The target was UPF0235 protein E3J40_04600 from a Dehalococcoidia bacterium.

Target sequence: MEKEQVIVWVRVQPNASRNEVLGFKNGVLRVRIAAPPIKGKANQELIQYFSHILGIKKSTLTIAKGTTSKRKALGISGLTPDQVREQLAKLAMPKKGRPPV

Starting antibody Fv: VH: EVQLQESGPSLVKPSQTLSLTCSVTGDSIAGEYWSWIRKFPGNKLEYMGYIGAKGNTKYHPSLKSRISITRDTSKNQHYLQLSSVTTEDTATYYCANNALDYWGEGTLVTVSA VL: DIVLTQSPATLSVTPGDSVSLSCRASQSISSYLHWYQQKSHESPRLLIKYASTRVSGIPSRFSGSGSGTDFTLSINSVETEDFGMYFCQQAYSSIRTFGGGTKLEIK

The predicted pose of the binder on its target:
């Protein structure tokens, strides 16, 4: 389980108007999630969102740590560390008009 | 259970393009990464490259100018094209998933004049 | 490229012997190392994933160990069906690489 996954640390901002990757800060990927932080809804939306933007099945994504925390370890199975790094680099590219940290 | 099967010509002339099809049954190829691997005479295995879930590709650096991996999700197939072949491209060609735990049966392609 | 060096190139053994196959990586690959068996006219068969996790359906006489750069596949009491080629494969890089293989053959 643990060694069969690539771990990505994320910091989730729930109750957003839309799902959005904001970029990395100190090795943690900041993400807005359009779901309330209750009864696992934000976690389910995080999984669904990353499934969509990475183009992989939800079953390959887990919350390995931080189920009840805004700072979470997202586990990705079925991809190599380099494949994950490459996809995350595309997601973290600066966007015009995005607020600075 | 996922099953993969390679198909295409077994003989290709030098300078031509080798074209192979991987047919997948038992699951959709959409949302998955798919690989091509070849085995040379003498038991050397080479990972050729992949096509990712969003159609993104990555290729072995030695092949990047000659290789193309594509897919057709409506046919549940992905394809290998290798241009400008030489006799050094003679090998058994396999398709596989990204984790390389499901492989096709392999197809021998001989490049000969 | 991450180079995997397998040794020995050939192992000649009698059924019932126990053997170890070596795979060394040119750089650390953590535990992202897989072991395959390939018999004549067959596709590669995954035996061990992530250095030490035996795949479902693989006999318990197969085991894997190692991390970083130095990895071992062990076969306890070789059976006649075990003869064939064995390859290690790194899954750290998006462009995977394989070792040159070890041939396990009957003495």
């Amino acid at each position: 389980m643990e060694k069969e996954q690539v771990i990505v640390w994320v910091r989730v901002q729930p109750n957003a108007s839309r799902n959005e990757v904001l970029g990395f800060k100190n090795g943690v990927l900041r993400v807005r999630i359009a779901a309330p932080p209750i009864k696992g809804k934000a976690n389910q939306e995080l999984i669904q969102y990353f499934s969509h933007i990475l183009g992989i099945k939800k079953s390959t994504l887990t919350i390995a740590k931080g189920t009840t925390s805004k700072r979470k370890a997202l586990g990705i199975s079925g991809l190599t560390p380099d494949q994950v790094r490459e996809q995350l680099a595309k997601l973290a590219m600066p966007k015009k008009g995005r607020p600075p940290v | 259970e996922v099953q993969l099967q390679e198909s295409g010509p077994s003989l290709v002339k030098p300078s031509q393009t080798l074209s192979l099809t991987c047919s997948v049954t038992g699951d959709s190829i959409a949302g998955e990464y798919w690989s091509w691997i070849r085995k040379f005479p003498g038991n050397k295995l080479e990972y050729m490259g992949y096509i990712g879930a969003k159609g993104n590709t990555k290729y072995h650096p030695s092949l990047k100018s000659r290789i193309s991996i594509t897919r057709d999700t409506s046919k549940n197939q992905h394809y290998l094209q290798l241009s400008s072949v030489t006799t050094e491209d003679t090998a058994t060609y396999y398709c596989a998933n990204n984790a390389l735990d499901y492989w096709g049966e392999g197809t021998l392609v001989t490049v000969s004049a | 490229d991450i180079v995997l060096t397998q040794s020995p190139a050939t192992l000649s053994v009698t059924p019932g012997d126990s053997v170890s196959l070596s795979c060394r990586a040119s750089q650390s690959i953590s535990s992202y190392l897989h072991w395959y068996q390939q018999k004549s006219h067959e596709s590669p068969r995954l035996l061990i994933k992530y250095a030490s996790t035996r795949v479902s359906g693989i006999p318990s006489r197969f085991s894997g160990s190692g991390s970083g750069t130095d990895f071992t596949l062990s076969i306890n009491s070789v059976e006649t069906e075990d003869f064939g080629m064995y390859f290690c494969q790194q899954a750290y890089s998006s462009i995977r690489t394989f070792g040159g293989g070890t041939k396990l053959e009957i003495k």

Every structure and effect on binding described here was predicted by computer, not measured.

## Candidate 1: L:Arg96→Asn

The predicted effect of L:Arg96→Asn in CDR-L3 was negative (H: and L: mark the heavy and light chains, each numbered sequentially; target residues have no prefix). The arginine had rested against Thr80. With asparagine, the antibody could not be placed reliably on the target, so the cause remained unclear. The starting design stayed the current lead.

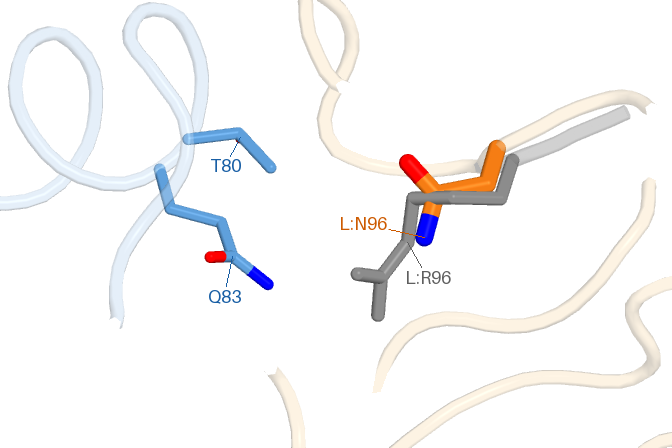
L:Arg96→Asn near Thr80 and Gln83, with the old side chain gray, the new one orange and target residues blue. Throughout, dashed lines are the polar contacts of just the one model drawn; the description keeps to bonds found in a majority of the models.

## Candidate 2: L:Ser94→Arg

In the same loop, L:Ser94→Arg had a strongly negative predicted effect and was dropped. Serine had fitted against Gln83 and hydrogen-bonded to Glu86, both on a target helix. Arginine could in principle pair with glutamate, but no dependable complex emerged, perhaps because the side chain was too long for the site.

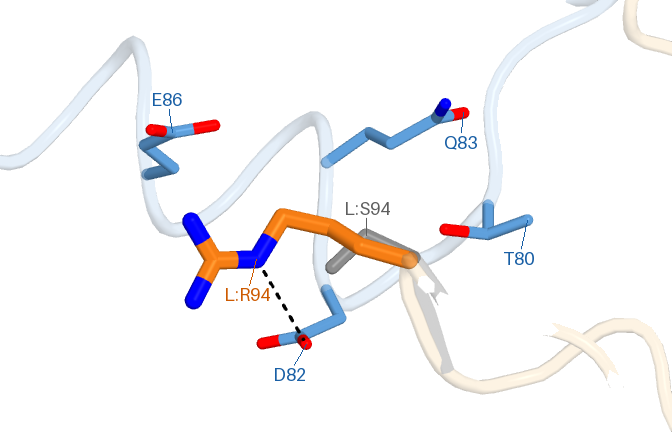
L:Ser94→Arg beside Asp82, Gln83 and Glu86.

## Candidate 3: L:Thr53→Ser

L:Thr53→Ser, in CDR-L2, was predicted to be neutral. Threonine had only grazed Glu4, whereas serine hydrogen-bonded to it, and L:Ser94 gained contact with Asp82. Extra contacts did not amount to an advantage, and the edit was not kept.

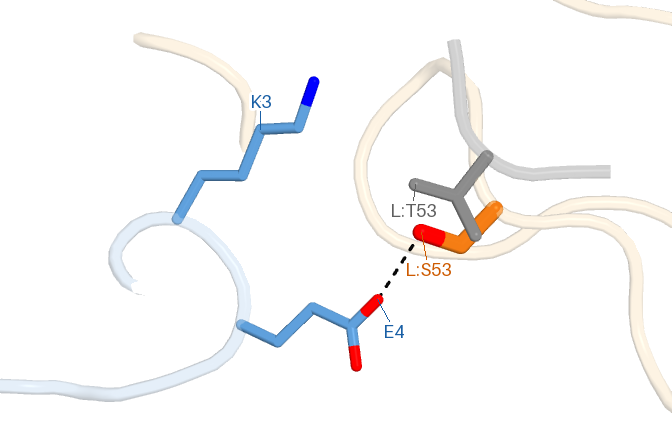
L:Thr53→Ser near Lys3 and Glu4.

## Candidate 4: L:Arg96→Gln

With L:Arg96→Gln the predicted effect was positive, and this candidate became the current lead. Glutamine preserved the contact with Thr80. Across the interface, the backbones of H:Ser28 and H:Gly31 gained hydrogen bonds to Lys57, and H:Ala53 met Ile56.

Removing the charge could not be the whole explanation, since asparagine had also done that. Glutamine is one methylene longer, and may have combined neutrality with enough reach to meet Thr80.

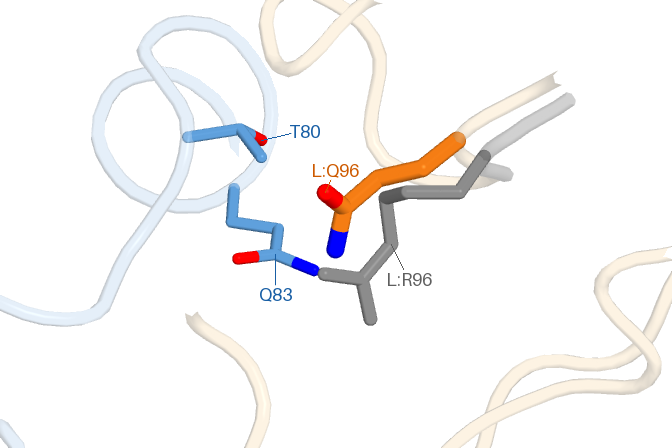
L:Arg96→Gln with Thr80 and Gln83.

## Candidate 5: L:Tyr32→Leu

The CDR-L1 edit L:Tyr32→Leu came out negative in the prediction and was discarded. Both side chains lay against Pro81, but the heavy-chain contacts gained in candidate 4 disappeared. Instead, H:Tyr33 touched Ile56 and H:Asn56 hydrogen-bonded to Gln87. Aromatic rings stack well on proline, so tyrosine may have seated the antibody better than branched leucine.

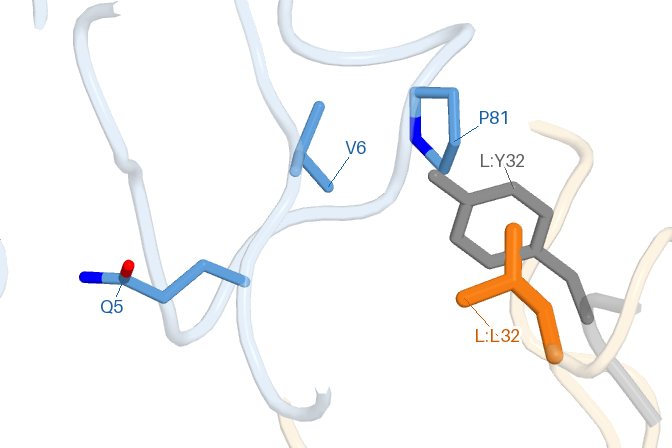
L:Tyr32→Leu beside Gln5, Val6 and Pro81.

## Candidate 6: H:Asn98→Phe

A strongly negative predicted effect ruled out H:Asn98→Phe in CDR-H3. Asparagine had hydrogen-bonded to Gln83 and the backbone of Gly78. Phenylalanine's side chain can form neither bond and needs more room, which probably explains why the modelled binding arrangement became uncertain.

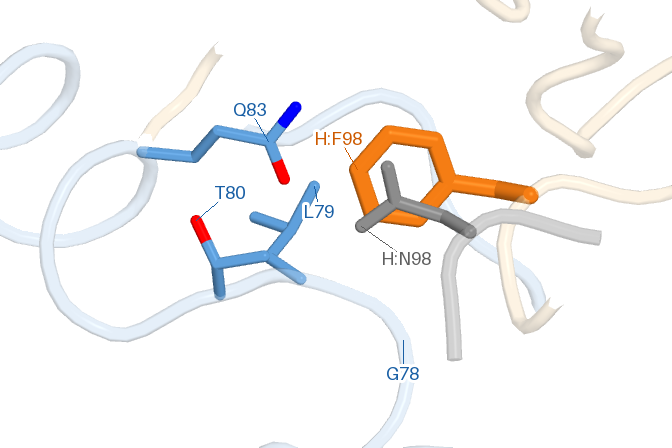
H:Asn98→Phe among Gly78, Leu79, Thr80 and Gln83.

## Candidate 7: L:Tyr50→Pro

L:Tyr50→Pro, in CDR-L2, had a positive predicted effect and joined L:Gln96 in the current lead. Tyrosine had leaned on Lys3 and Glu4. Proline touched only Glu4, but its neighbors closed in: L:Tyr32 and L:His34 both met that glutamate, and the histidine hydrogen-bonded to it.

The compact ring plausibly let Glu4 settle closer to the light chain. The gain came despite the loss of the H:Ser28 bond to Lys57 and the H:Ala53 contact with Ile56.

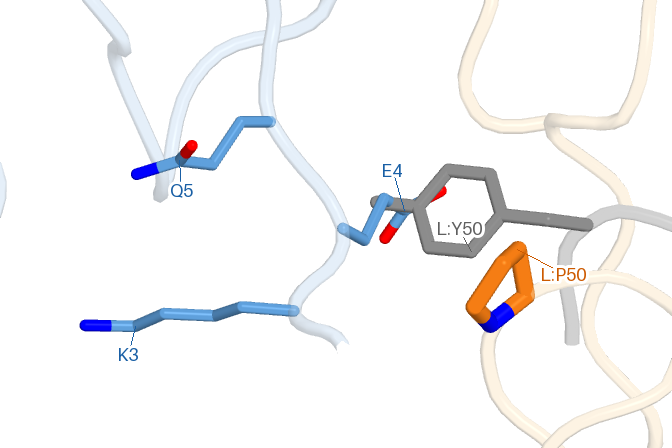
L:Tyr50→Pro next to Lys3, Glu4 and Gln5.

## Candidate 8: L:Pro50→Leu

For L:Pro50→Leu, the predicted effect was negative, so proline stayed. Leucine still reached Glu4, but L:His34 and the framework residue L:Lys49 no longer nestled against it. This supported the idea that a larger residue here hindered its neighbors, although proline's rigid backbone may also have mattered.

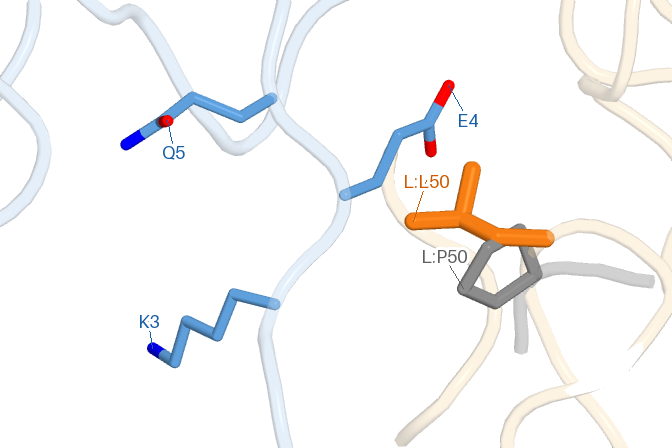
L:Pro50→Leu with Lys3, Glu4 and Gln5.

## Candidate 9: H:Tyr33→Lys

In CDR-H1, H:Tyr33→Lys was strongly negative in the prediction and was rejected. Tyrosine had covered Ile56 and Leu79 while hydrogen-bonding to the Leu54 backbone. The lysine variant had no trustworthy placement. A flexible, charged side chain was probably a poor substitute for a ring on this hydrophobic patch.

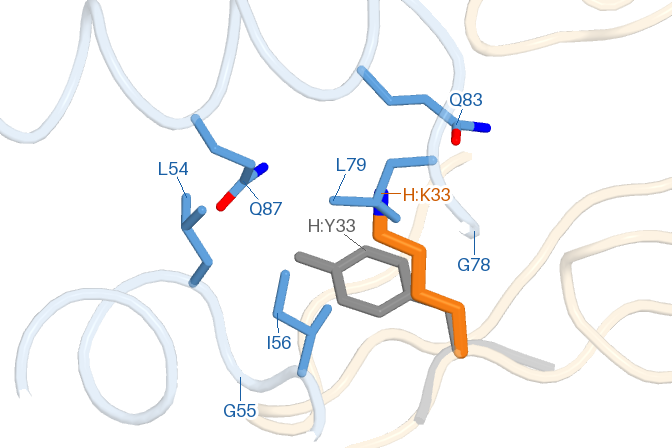
H:Tyr33→Lys, overlaid on the earlier design's pose, near Leu54, Ile56 and Leu79.

## Candidate 10: L:Ser94→Lys

The predicted effect of L:Ser94→Lys was strongly negative, leaving the current lead unchanged. The backbone hydrogen bond to Gln83 survived, and lysine lay along Asp82 and Glu86, but serine's hydrogen bond to Glu86 was lost and the antibody shifted on the target. As with arginine, nearby acidic residues apparently could not make up for a long side chain's poor fit.

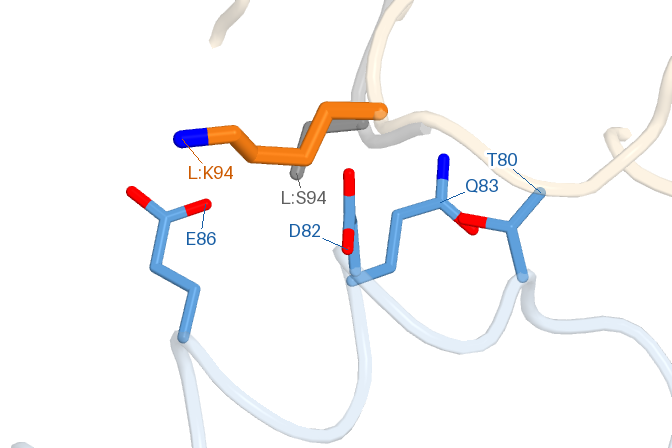
L:Ser94→Lys near Asp82, Gln83 and Glu86.

## Candidate 11: H:Tyr33→Trp

H:Tyr33→Trp gave a positive predicted effect and was carried into the current lead. Tryptophan retained the Leu54 backbone bond and the Leu79 contact. It gave up Ile56, but added a hydrogen bond to the Gly55 backbone and spread onto Gln83 and Gln87. Its broad ring, which carries a hydrogen-bond donor, seemed to bridge the target's loop and helix better than tyrosine.

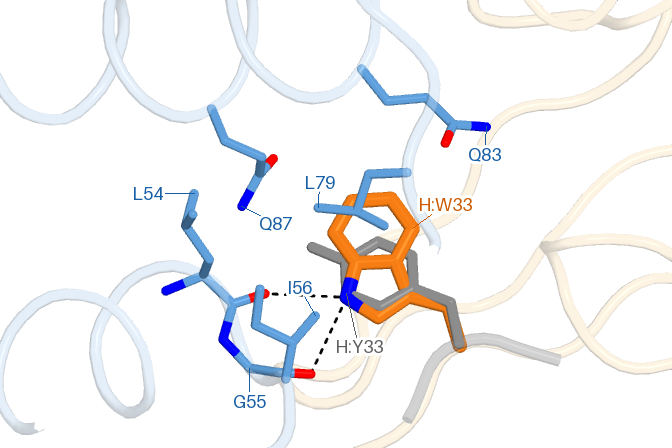
H:Tyr33→Trp among Leu54, Gly55, Leu79, Gln83 and Gln87.

## Candidate 12: H:Tyr50→Phe

The prediction for H:Tyr50→Phe, in CDR-H2, was neutral. Either ring rested on Gln83, suggesting that the hydroxyl contributed little in the current lead. Tyrosine was retained.

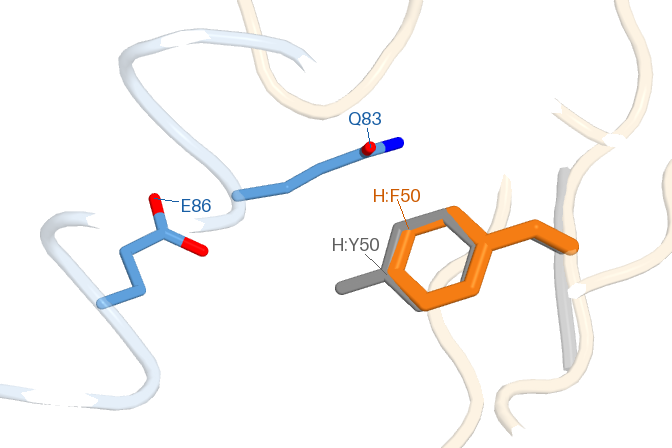
H:Tyr50→Phe beside Gln83 and Glu86.

## Candidate 13: H:Tyr50→Trp

Enlarging the ring with H:Tyr50→Trp also had a neutral predicted effect and was not adopted. Where tyrosine had sat against Gln83, tryptophan merely brushed Gln83, Glu86 and Gln87. Its extra surface found no close fit.

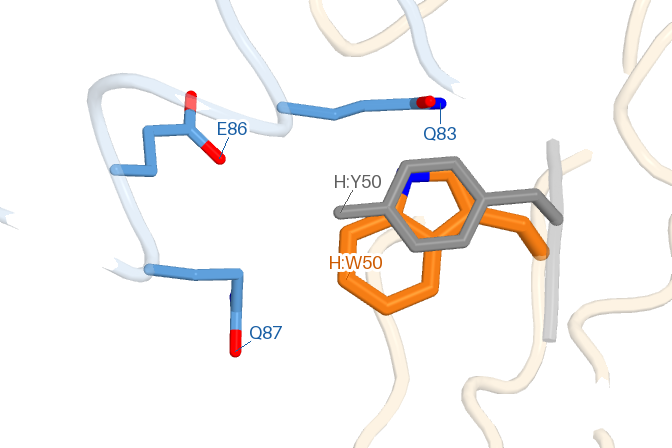
H:Tyr50→Trp near Gln83, Glu86 and Gln87.

## Candidate 14: H:Lys58→Asn

H:Lys58→Asn, in CDR-H2, made essentially no predicted difference, and lysine stayed. A salt bridge to Glu86 gave way to a marginal contact. Charged groups must shed water to pair, so this bridge may have offered little net benefit.

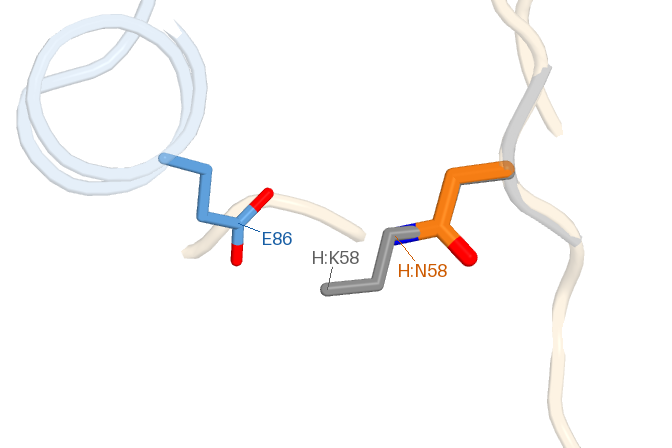
H:Lys58→Asn next to Glu86.

## Candidate 15: H:Tyr50→Leu

Removing the ring through H:Tyr50→Leu was neutral in the prediction, and the current lead stood. Leucine hardly reached Gln83, and H:Glu32 stopped packing against Lys57. Together with the phenylalanine and tryptophan results, this suggested that the position bore little of the interface.

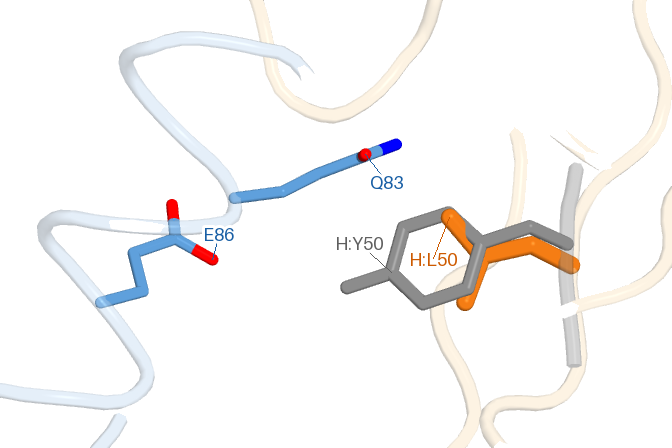
H:Tyr50→Leu with Gln83 and Glu86.

## Candidate 16: H:Gly31→Trp

The CDR-H1 edit H:Gly31→Trp had a neutral predicted effect and was set aside. Glycine had only skimmed Gly55, Ile56 and Lys57. Tryptophan pressed against His52 and Gly55, but H:Glu32 lost both its packing and its salt bridge with Lys57. The gain and loss may have cancelled.

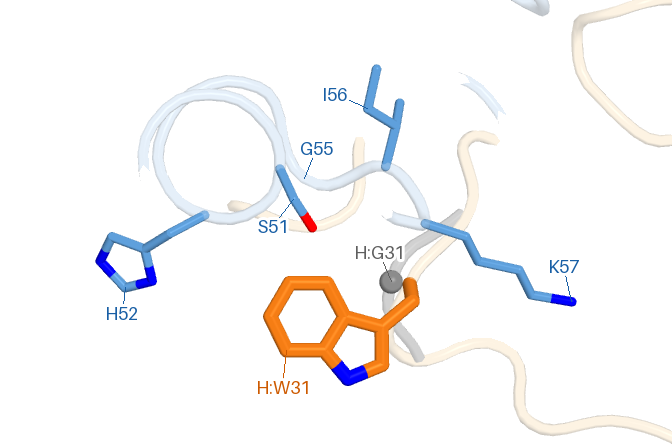
H:Gly31→Trp near His52, Gly55 and Lys57.

## Candidate 17: L:Ser94→Thr

With L:Ser94→Thr, the predicted effect was neutral, so serine remained. Threonine kept the hydrogen bonds to Gln83 and Glu86 and packed against both residues. Further bonds, from H:Gly31 to Lys57 and from L:Tyr92 to Arg85, brought no evident benefit. Unlike arginine and lysine, threonine is short and bears a hydroxyl, which probably made it acceptable.

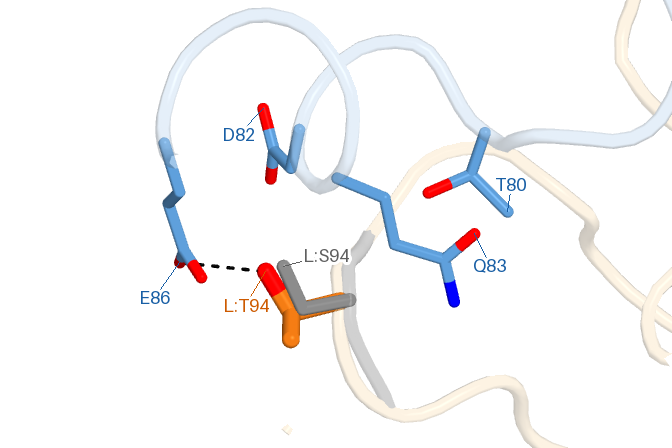
L:Ser94→Thr beside Asp82, Gln83 and Glu86.

## The final design and what the target favored

The best design was candidate 11, combining L:Arg96→Gln, L:Tyr50→Pro and H:Tyr33→Trp. Relative to the start, their joint predicted effect was strongly positive, and the interface was modelled with confidence.

Final sequences: VH: EVQLQESGPSLVKPSQTLSLTCSVTGDSIAGEWWSWIRKFPGNKLEYMGYIGAKGNTKYHPSLKSRISITRDTSKNQHYLQLSSVTTEDTATYYCANNALDYWGEGTLVTVSA VL: DIVLTQSPATLSVTPGDSVSLSCRASQSISSYLHWYQQKSHESPRLLIKPASTRVSGIPSRFSGSGSGTDFTLSINSVETEDFGMYFCQQAYSSIQTFGGGTKLEIK

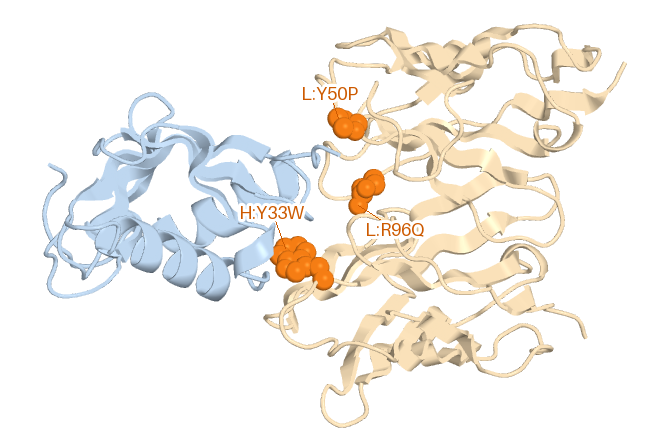
The final complex, with the target pale blue, the antibody pale orange and side chains that differ from the start as orange spheres.

On the heavy chain, the predictions favored a broad aromatic hydrogen-bond donor, H:Trp33, spanning Leu79 and the Leu54–Gly55 backbone, and a small polar residue, H:Asn98, bonding to Gly78 and Gln83. On the light chain, they favored an aromatic L:Tyr32 on Pro81, a compact L:Pro50 beside Glu4, a neutral L:Gln96 long enough to meet Thr80, and serine or threonine at L:94 for Glu86. Salt bridges from H:Asp27 and H:Glu32 to Lys57 were also present, although neither position was edited.

The predictions argued against long basic side chains at L:94, lysine at H:33 and a bulky hydrophobic ring at H:98, and less severely against leucine at L:32 or L:50 and asparagine at L:96. The edits tried at H:31, H:50, H:58 and L:53 were tolerated but offered no predicted gain.